The binder in this study, a nanobody, covers a patch of a bacterial cytidine deaminase where the face of a helix lies beside a short strand. The helix presents small alanines flanked by long, charged side chains. The strand offers nonpolar side chains and accessible backbone, with a lysine from another helix nearby.

Target sequence: MTRISDEEVKRLIAAATECREHAYAPYSRHTVGAAVLDGEGGIHAGCNIEFVTLQQTVHAERTAILKMVASGQRQLRAVAVVGPYSGIPCAECRQAIWEFACADPTVTVVSAPTDSEMELVELGEIYPRPYGPETKNIDPRDY

Starting nanobody: QVQLQESGGGLVQAGGSLRLSCAASGNTYDLIFLGWYRQAPGKEREFVAAITRTGIIVYADSVKGRFTISRDNAKNTVYLQMNSLKPEDTAVYYCASIISGYWGQGTQVTVSS

Predicted complex (target, then binder):
């Protein structure tokens, strides 16, 4: 069952692509954009931000999620990642996405690499048996 | 602060055309993805079309082929050319910053049969 429409996917990719132009990646030279769709249909965009102390680096998915949460939204329905490689999120970003998936493994992940075919997968396919707020009886929508 | 000011609304017969304009100002982030929503009486606000600063365009299925969005980055102005208008297109049209959630006061478009 498709969770989001083609139009929503296109808007997510467009937002991610445009925000990627603002990426700060002088150390790796790999720029990434991301956008998330919240539970009310809002879109929040982000890009990767590197620091000379590389462990402080914030991935594009994380910046988009932080903007969603700072706007007061607690439910993530989809995420799109635009960059030079597969946009399948790394393990840390899968955990961050799961935090706001509200225990729904069908959250859509859109991998939109710039030179190859777009891919849609469900979050539960790339992060099976997750550890999350539901493990501690927390629903992010209550906070 | 973000300012979005719409113009160009009005009354038109079915099959006719209108061109909406939106003058925008604000922070770079607020202006990178601009577009239009509309809200008909008794209905929820719905997406119509949007365009990024670099020219990436998205249309709702209901307006594809009839509406054309464009932007002039030097003026930070977005245009919506609406052709082949139908009574179903009657709504208040709002210019919006798609990723910032700001929108203007709206402009009325009324399509009579």
């Amino acid at each position: 069952m498709t969770r989001i429409s083609d139009e929503e996917v296109k808007r997510l990719i467009a937002a991610a692509t445009e925000c990627r132009e603002h990426a700060y990646a002088p150390y790796s030279r790999h720029t990434v954009g991301a956008a998330v769709l919240d539970g009310e249909g809002g879109i929040h965009a982000g890009c990767n931000i590197e620091f000379v102390t590389l462990q402080q680096t914030v991935h594009a998915e994380r910046t988009a999620i932080l903007k969603m949460v700072a706007s007061g939204q607690r439910q993530l329905r989809a995420v799109a990642v635009v960059g030079p490689y597969s946009g399948i999120p790394c393990a840390e970003c899968r955990q961050a996405i799961w935090e706001f998936a509200c225990a729904d493994p069908t959250v859509t992940v859109v991998s939109a690499p710039t030179d190859s075919e777009m891919e849609l997968v469900e979050l539960g396919e790339i992060y099976p048996r997750p550890y999350g707020p539901e493990t501690k009886n927390i629903d992010p929508r209550d906070y | 602060q973000v300012q979005l000011q719409e113009s160009g609304g009005g009354l038109v017969q079915a099959g006719g055309s209108l061109r909406l304009s939106c003058a925008a100002s604000g922070n770079t982030y607020d202006l990178i993805f601009l577009g239009w929503y509309r809200q008909a009486p008794g209905k929820e606000r719905e997406f119509v079309a949007a365009i990024t600063r670099t020219g990436i365009i998205v249309y709702a299925d209901s307006v594809k082929g009839r509406f054309t969005i464009s932007r002039d980055n030097a003026k930070n102005t977005v245009y919506l050319q609406m052709n082949s208008l139908k009574p179903e297109d009657t709504a208040v049209y709002y210019c919006a910053s798609i990723i910032s959630g700001y929108w203007g006061q709206g402009t009325q478009v009324t399509v009579s049969s």

All structures and binding effects described here are model predictions, and experiments might show something different. Residues are numbered sequentially along each chain, not by an antibody convention.

In the starting complex, the nanobody's CDR1 and CDR2 loops cover the target helix around Ala14, Ala15 and Glu18, while its framework residue Phe47 rests on target Glu7 and Arg11. CDR1 also reaches the target strand at Ala45, and CDR3 meets it at Ile43. Each mutant of the nanobody is made from the best design so far, called the parent, and compared with it.

The first mutation is Ile99→Leu in CDR3, where the isoleucine lies against target Ile43. Predicted affinity is higher, and the mutant becomes the parent. Leu99 keeps that contact and also reaches target Ala45, while the binder's neighboring Ile98 now settles onto Ile43. Leucine is the same size as isoleucine but branches farther from the backbone, a shape that probably fits the strand better.

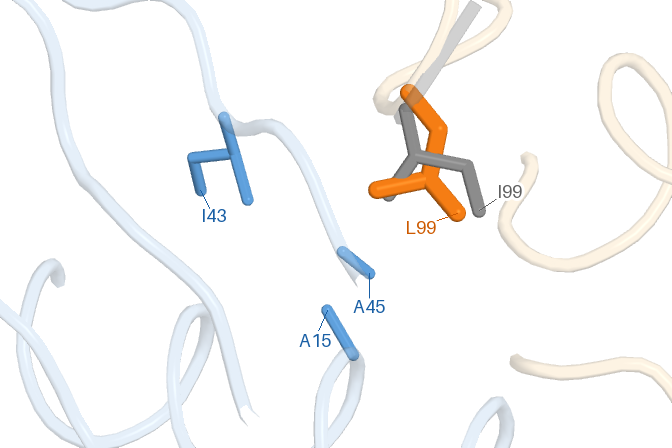
Ile99→Leu, with the old side chain in gray, the new one in orange, and target Ala15, Ile43 and Ala45 in blue. Only one of the repeated predictions is pictured each time, with dashes for its possible hydrogen bonds; a bond that most other predictions lack is treated as absent in the text.

The next mutant combines Arg53→Tyr and Thr54→Ser in CDR2 with Ser100→Gly in CDR3. Arg53 only grazes target Glu18, Thr54 packs against that glutamate and hydrogen-bonds to it, and Ser100 has no lasting contact. The combination comes out ahead in the prediction, so all three mutations are carried forward. Ser54 retains the hydrogen bonding without the packing, and the other positions remain as peripheral as before. These contacts do not explain the gain, and no single mutation can be credited.

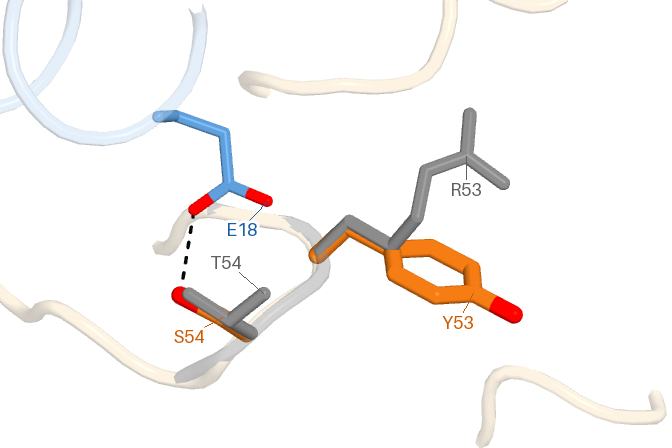
Thr54→Ser and Arg53→Tyr beside target Glu18.

Leu99→Met replaces the leucine resting on target Ile43 and Ala45 with an unbranched side chain. This time predicted affinity is lower, and the leucine stays. Methionine only brushes target Ala15, Ile43 and Ala45, which suggests that a snug shape matters here as well as nonpolar character.

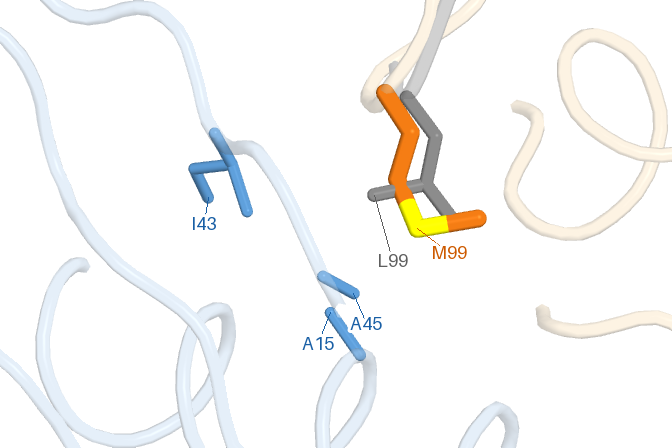
Leu99→Met with target Ala15, Ile43 and Ala45.

In CDR1, Ile32→Pro changes a residue that leans on target Glu18. The mutant falls far behind in the prediction. Proline hardly reaches the glutamate, and the losses spread: binder Tyr29 gives up its hydrogen bond to target Ala45 and its packing on Lys67, and binder Ile98 leaves target Ile43. Proline restricts the backbone, so it may reshape the loop and shift how the nanobody sits.

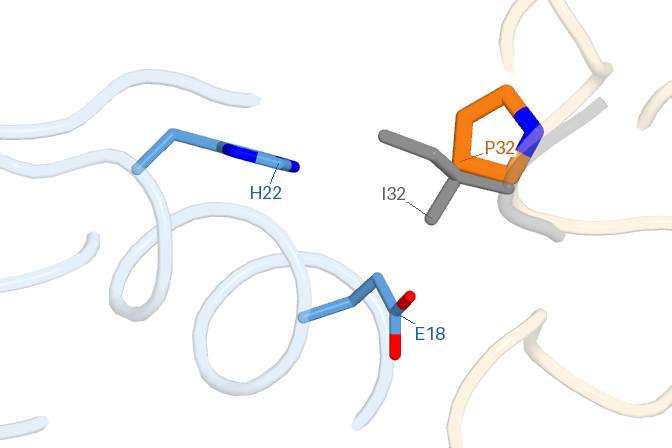
Ile32→Pro near target Glu18 and His22.

Val58→Trp puts a large ring system in CDR2, where valine nestles against target Lys10 and Arg11. Predicted affinity is much lower. The mutant has no reliable modelled placement on the target, so its contacts cannot be read. Lysine and arginine have hydrocarbon stems that a small nonpolar residue can lie against, and tryptophan may simply be too bulky for that space.

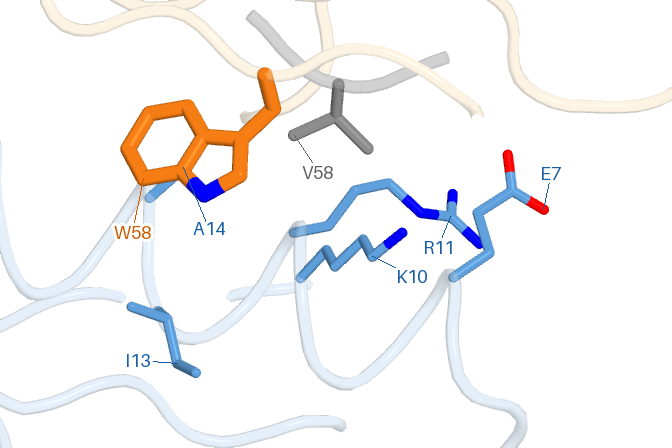
Val58→Trp among target Glu7, Lys10, Arg11, Ile13 and Ala14.

The binder's Phe33, in CDR1, covers target Arg11, Ala14 and Ala15. With Phe33→Pro, the design comes out far behind in the prediction, and its binding orientation becomes uncertain. Alanines leave room for a broad ring to come close to a helix. Proline probably fails to fill that room, and it may disturb the binder's backbone too.

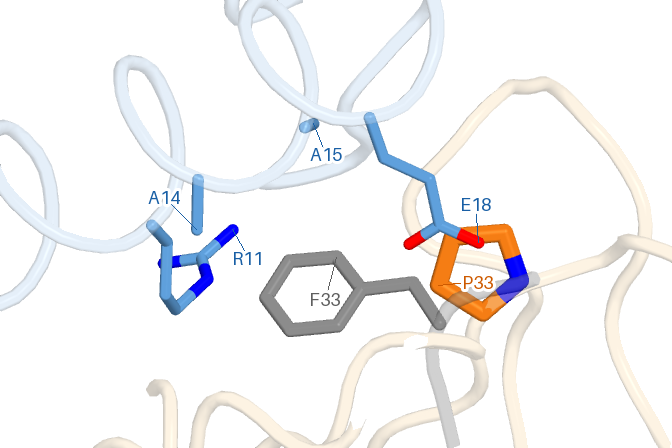
Phe33→Pro facing target Arg11, Ala14, Ala15 and Glu18.

Val58→Asn exchanges the valine on target Lys10 and Arg11 for a polar residue of similar size. The result is a much lower predicted affinity, with no trustworthy model of the complex. Bulk is an unlikely cause here. Taken together with the tryptophan mutant, this suggests that the position needs a side chain that is both modest in size and nonpolar.

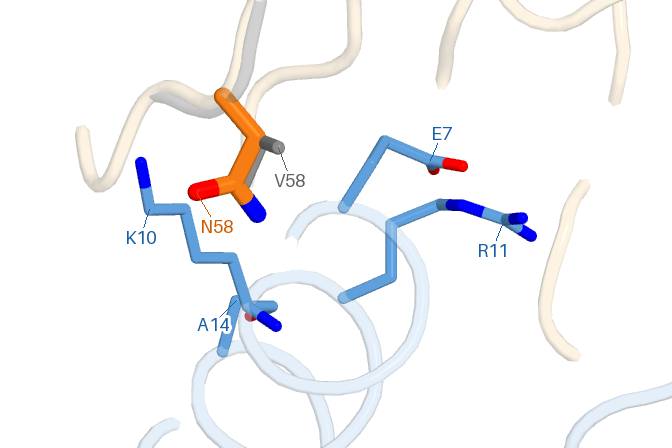
Val58→Asn laid onto the parent's pose, with target Glu7, Lys10, Arg11 and Ala14.

Tyr29→Met removes a CDR1 tyrosine that hydrogen-bonds to the backbone of target Ala45 and lies along target Lys67. The mutant comes out behind in the prediction. Methionine makes neither contact and rests on target His22 instead. That new packing apparently does not make up for the loss of the ring and its hydroxyl.

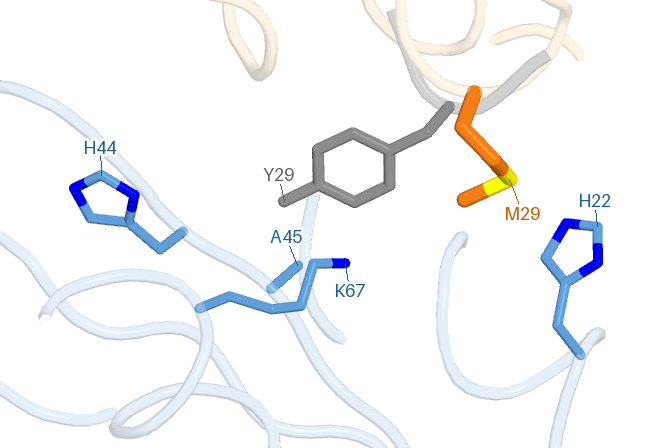
Tyr29→Met with target His22, His44, Ala45 and Lys67.

Ser54→Arg brings a positive charge to a position that hydrogen-bonds to target Glu18 through both backbone and side chain. Predicted affinity is about the same, and the parent keeps its serine. Arginine preserves the backbone bond, forms a salt bridge with Glu18, and packs against both it and target Glu21. The cost of ordering a long side chain and drawing charges out of water may cancel what these contacts add.

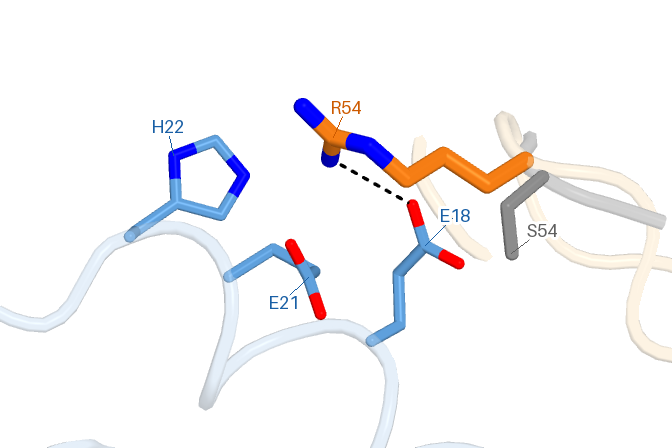
Ser54→Arg alongside target Glu18, Glu21 and His22.

Ile32→Leu moves the branch point of the CDR1 side chain that leans on target Glu18. The prediction puts this mutant ahead, and it becomes the parent. Leu32 packs against the same glutamate, so the contacts offer no clear explanation. Leucine may sit with less strain while leaving the backbone the freedom that proline denies it.

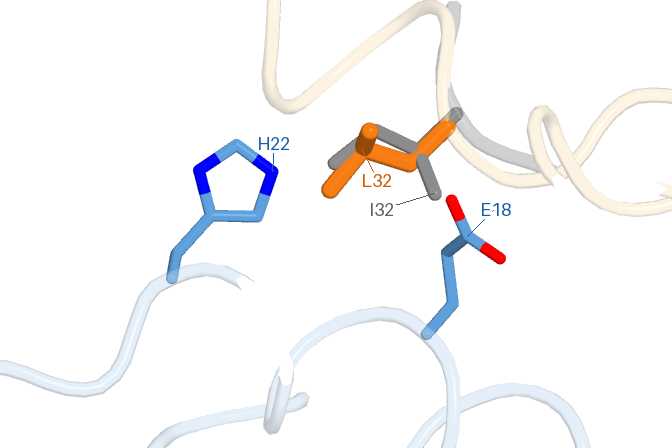
Ile32→Leu near target Glu18 and His22.

In this parent, binder Tyr29 packs against target Ala45 and Lys67 and still hydrogen-bonds to the Ala45 backbone. Tyr29→Asp leaves predicted affinity far lower. Despite the nearby lysine, aspartate finds no stable partner on the target. It is probably too short to span the gap, and its carboxylate cannot donate a hydrogen bond as a hydroxyl can.

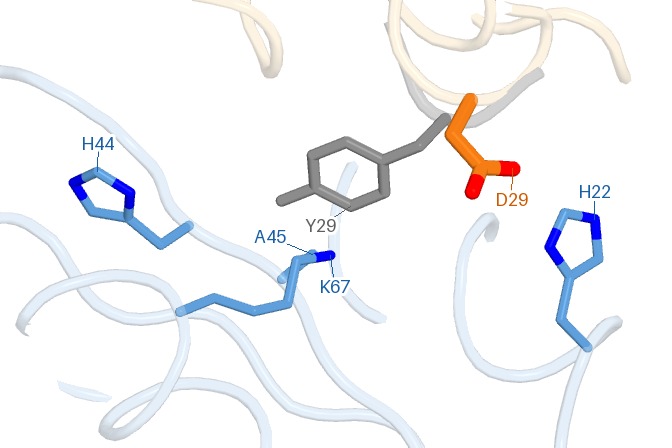
Tyr29→Asp with target His22, His44, Ala45 and Lys67.

Phe33→Asp swaps the ring over target Arg11, Ala14 and Ala15 for a small acidic group. This design lands far behind the parent in the prediction and cannot be placed on the target with confidence. Any attraction to the arginine is likely outweighed by losing the ring and setting a charge against nonpolar alanines. Since both proline and aspartate fare badly, the ring's packing appears important.

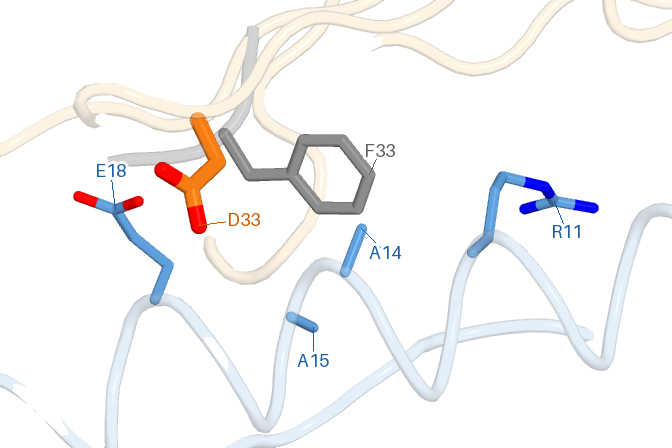
Phe33→Asp laid onto the parent's pose, with target Arg11, Ala14, Ala15 and Glu18.

Tyr53→Phe takes the hydroxyl off a CDR2 residue that only skims target Glu18. The two designs come out roughly level in the prediction, so tyrosine is retained. Phenylalanine makes the same glancing contact, and the hydroxyl seems to contribute little.

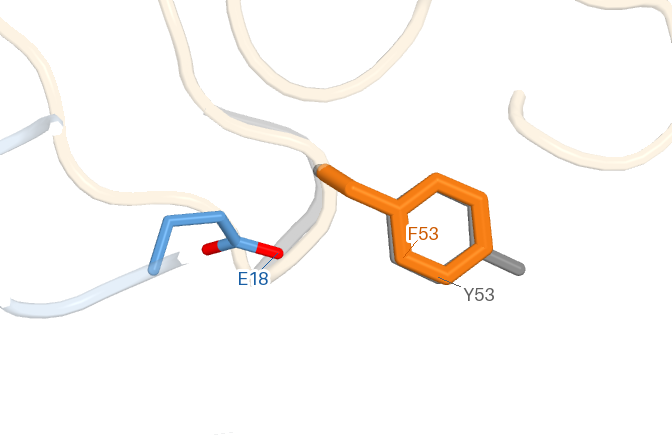
Tyr53→Phe beside target Glu18.

Val58→Leu adds one carbon to the side chain lying on target Lys10 and Arg11. Predicted affinity is essentially unchanged, and valine stays. Leucine packs against the same residues, although binder Ile56 loses its contact with target Ala14. The site seems to accept a slightly larger aliphatic group without profiting from it, consistent with a need for moderate size and nonpolar character.

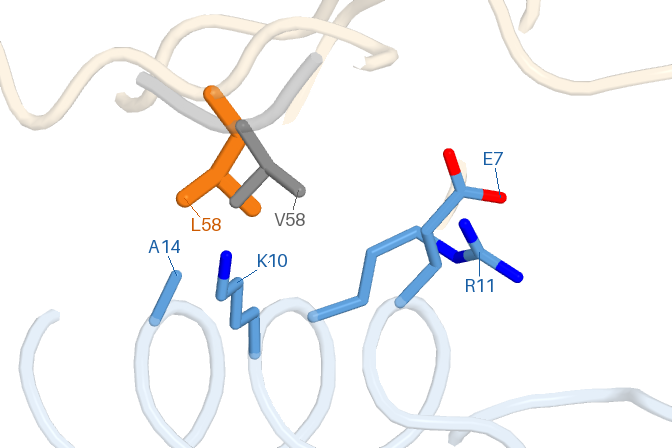
Val58→Leu among target Glu7, Lys10, Arg11 and Ala14.

Tyr29→Ser keeps a hydroxyl but removes the ring that lies against target Ala45 and Lys67. In the prediction, the mutant is far behind. Serine makes no persistent contact with the target. A hydroxyl is presumably useful here only when the side chain carries it far enough to meet the Ala45 backbone.

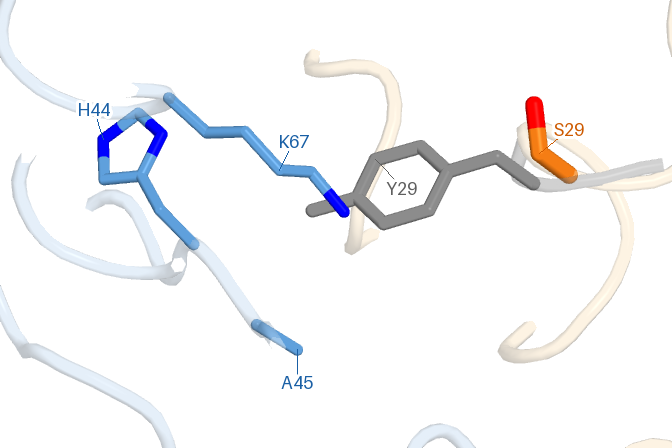
Tyr29→Ser with target His44, Ala45 and Lys67.

Tyr53→Arg restores the starting residue where tyrosine lightly touches target Glu18. There is no appreciable change in predicted affinity, and the parent is kept. Arginine is just as marginal a partner for the glutamate, despite its opposite charge. This reversion suggests that the earlier triple mutant owed its gain to Thr54→Ser, Ser100→Gly or both, although the parent has since changed at position 32.

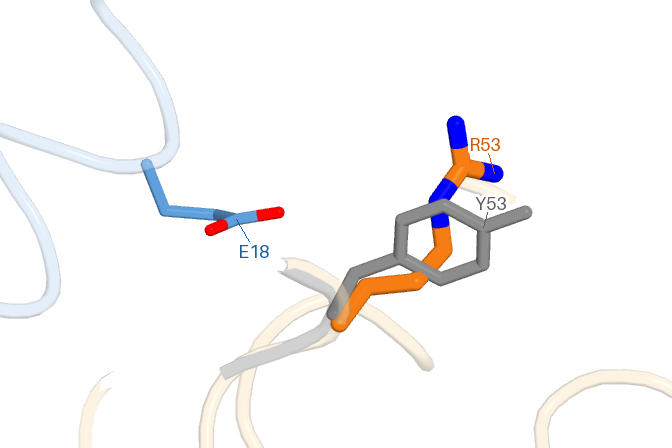
Tyr53→Arg beside target Glu18.

Tyr29→Leu puts a branched, nonpolar side chain in place of the tyrosine that bridges target Ala45 and Lys67. Predicted affinity is much lower, and leucine manages only a faint touch on target His22. Like methionine, aspartate and serine, it fails to reproduce the tyrosine's contacts. The position probably depends on reach, a flat ring and a terminal hydroxyl, though these mutants do not separate their contributions.

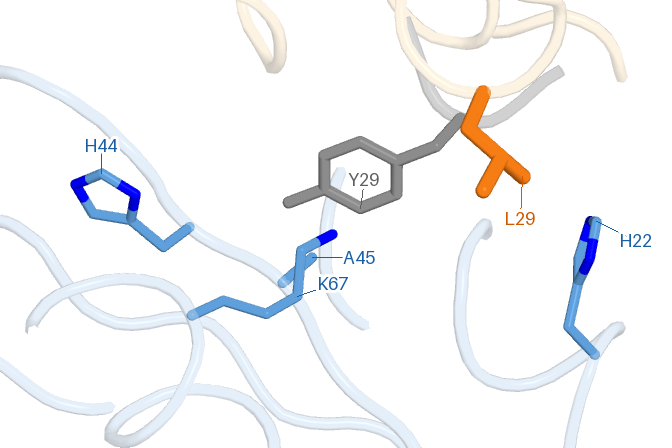
Tyr29→Leu with target His22, His44, Ala45 and Lys67.

Another mutant joins Tyr53→His with Ile98→Tyr and Leu99→Trp. In the parent, Tyr53 grazes target Glu18, Ile98 rests on target Ile43, and Leu99 covers Ile43 and Ala45. The combination comes out far behind in the prediction, with no dependable bound arrangement. Crowding of the strand by the large CDR3 rings is a plausible cause, given that position 53 tolerates other changes, but none of these mutations is tested alone.

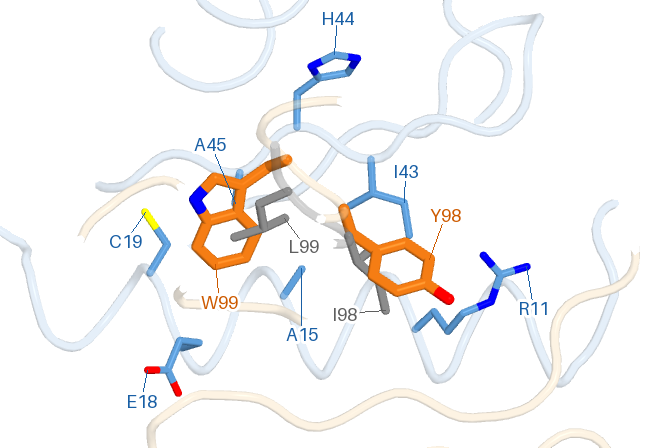
Leu99→Trp and Ile98→Tyr, with target residues including Ala15, Ile43, His44 and Ala45.

The best design overall is the parent established by Ile32→Leu, which also carries Arg53→Tyr, Thr54→Ser, Ile99→Leu and Ser100→Gly. Its predicted affinity is much higher than that of the starting nanobody, and its interface is modelled with confidence.

Final nanobody: QVQLQESGGGLVQAGGSLRLSCAASGNTYDLLFLGWYRQAPGKEREFVAAITYSGIIVYADSVKGRFTISRDNAKNTVYLQMNSLKPEDTAVYYCASILGGYWGQGTQVTVSS

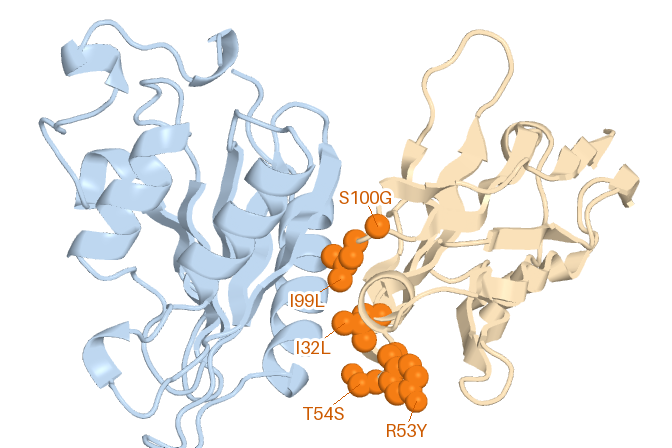
The whole final complex, with the target in pale blue, the binder in pale orange, and side chains that differ from the start as orange spheres.

Against this target, the predictions favor a binder with aromatic anchors in CDR1: tyrosine at 29 to reach target Ala45 and Lys67, and phenylalanine at 33 to cover target Arg11, Ala14 and Ala15. Around them, they favor branched aliphatic residues. Leucine is preferred to isoleucine at binder positions 32 and 99, binder Ile98 adds packing on target Ile43, and valine or leucine at 58 suits the stems of target Lys10 and Arg11.

Target Glu18 is the main polar partner, hydrogen-bonded by binder Thr52 and Ser54. Arginine at 54 brings no further predicted benefit, and position 53 accepts tyrosine, phenylalanine or arginine alike. The final model also has binder Tyr37 hydrogen-bonding to target Arg11, and binder Phe47 and Ile56 lying on the helix, though these positions, like 52, are not varied.

The predictions disfavor replacing either aromatic anchor, putting proline at 32 or 33, and using a very bulky or polar residue at 58 or methionine at 99. With less certainty, they also argue against large rings at 98 and 99 together. Overall, they reward keeping the anchors in place and refining the shape of the side chains around them.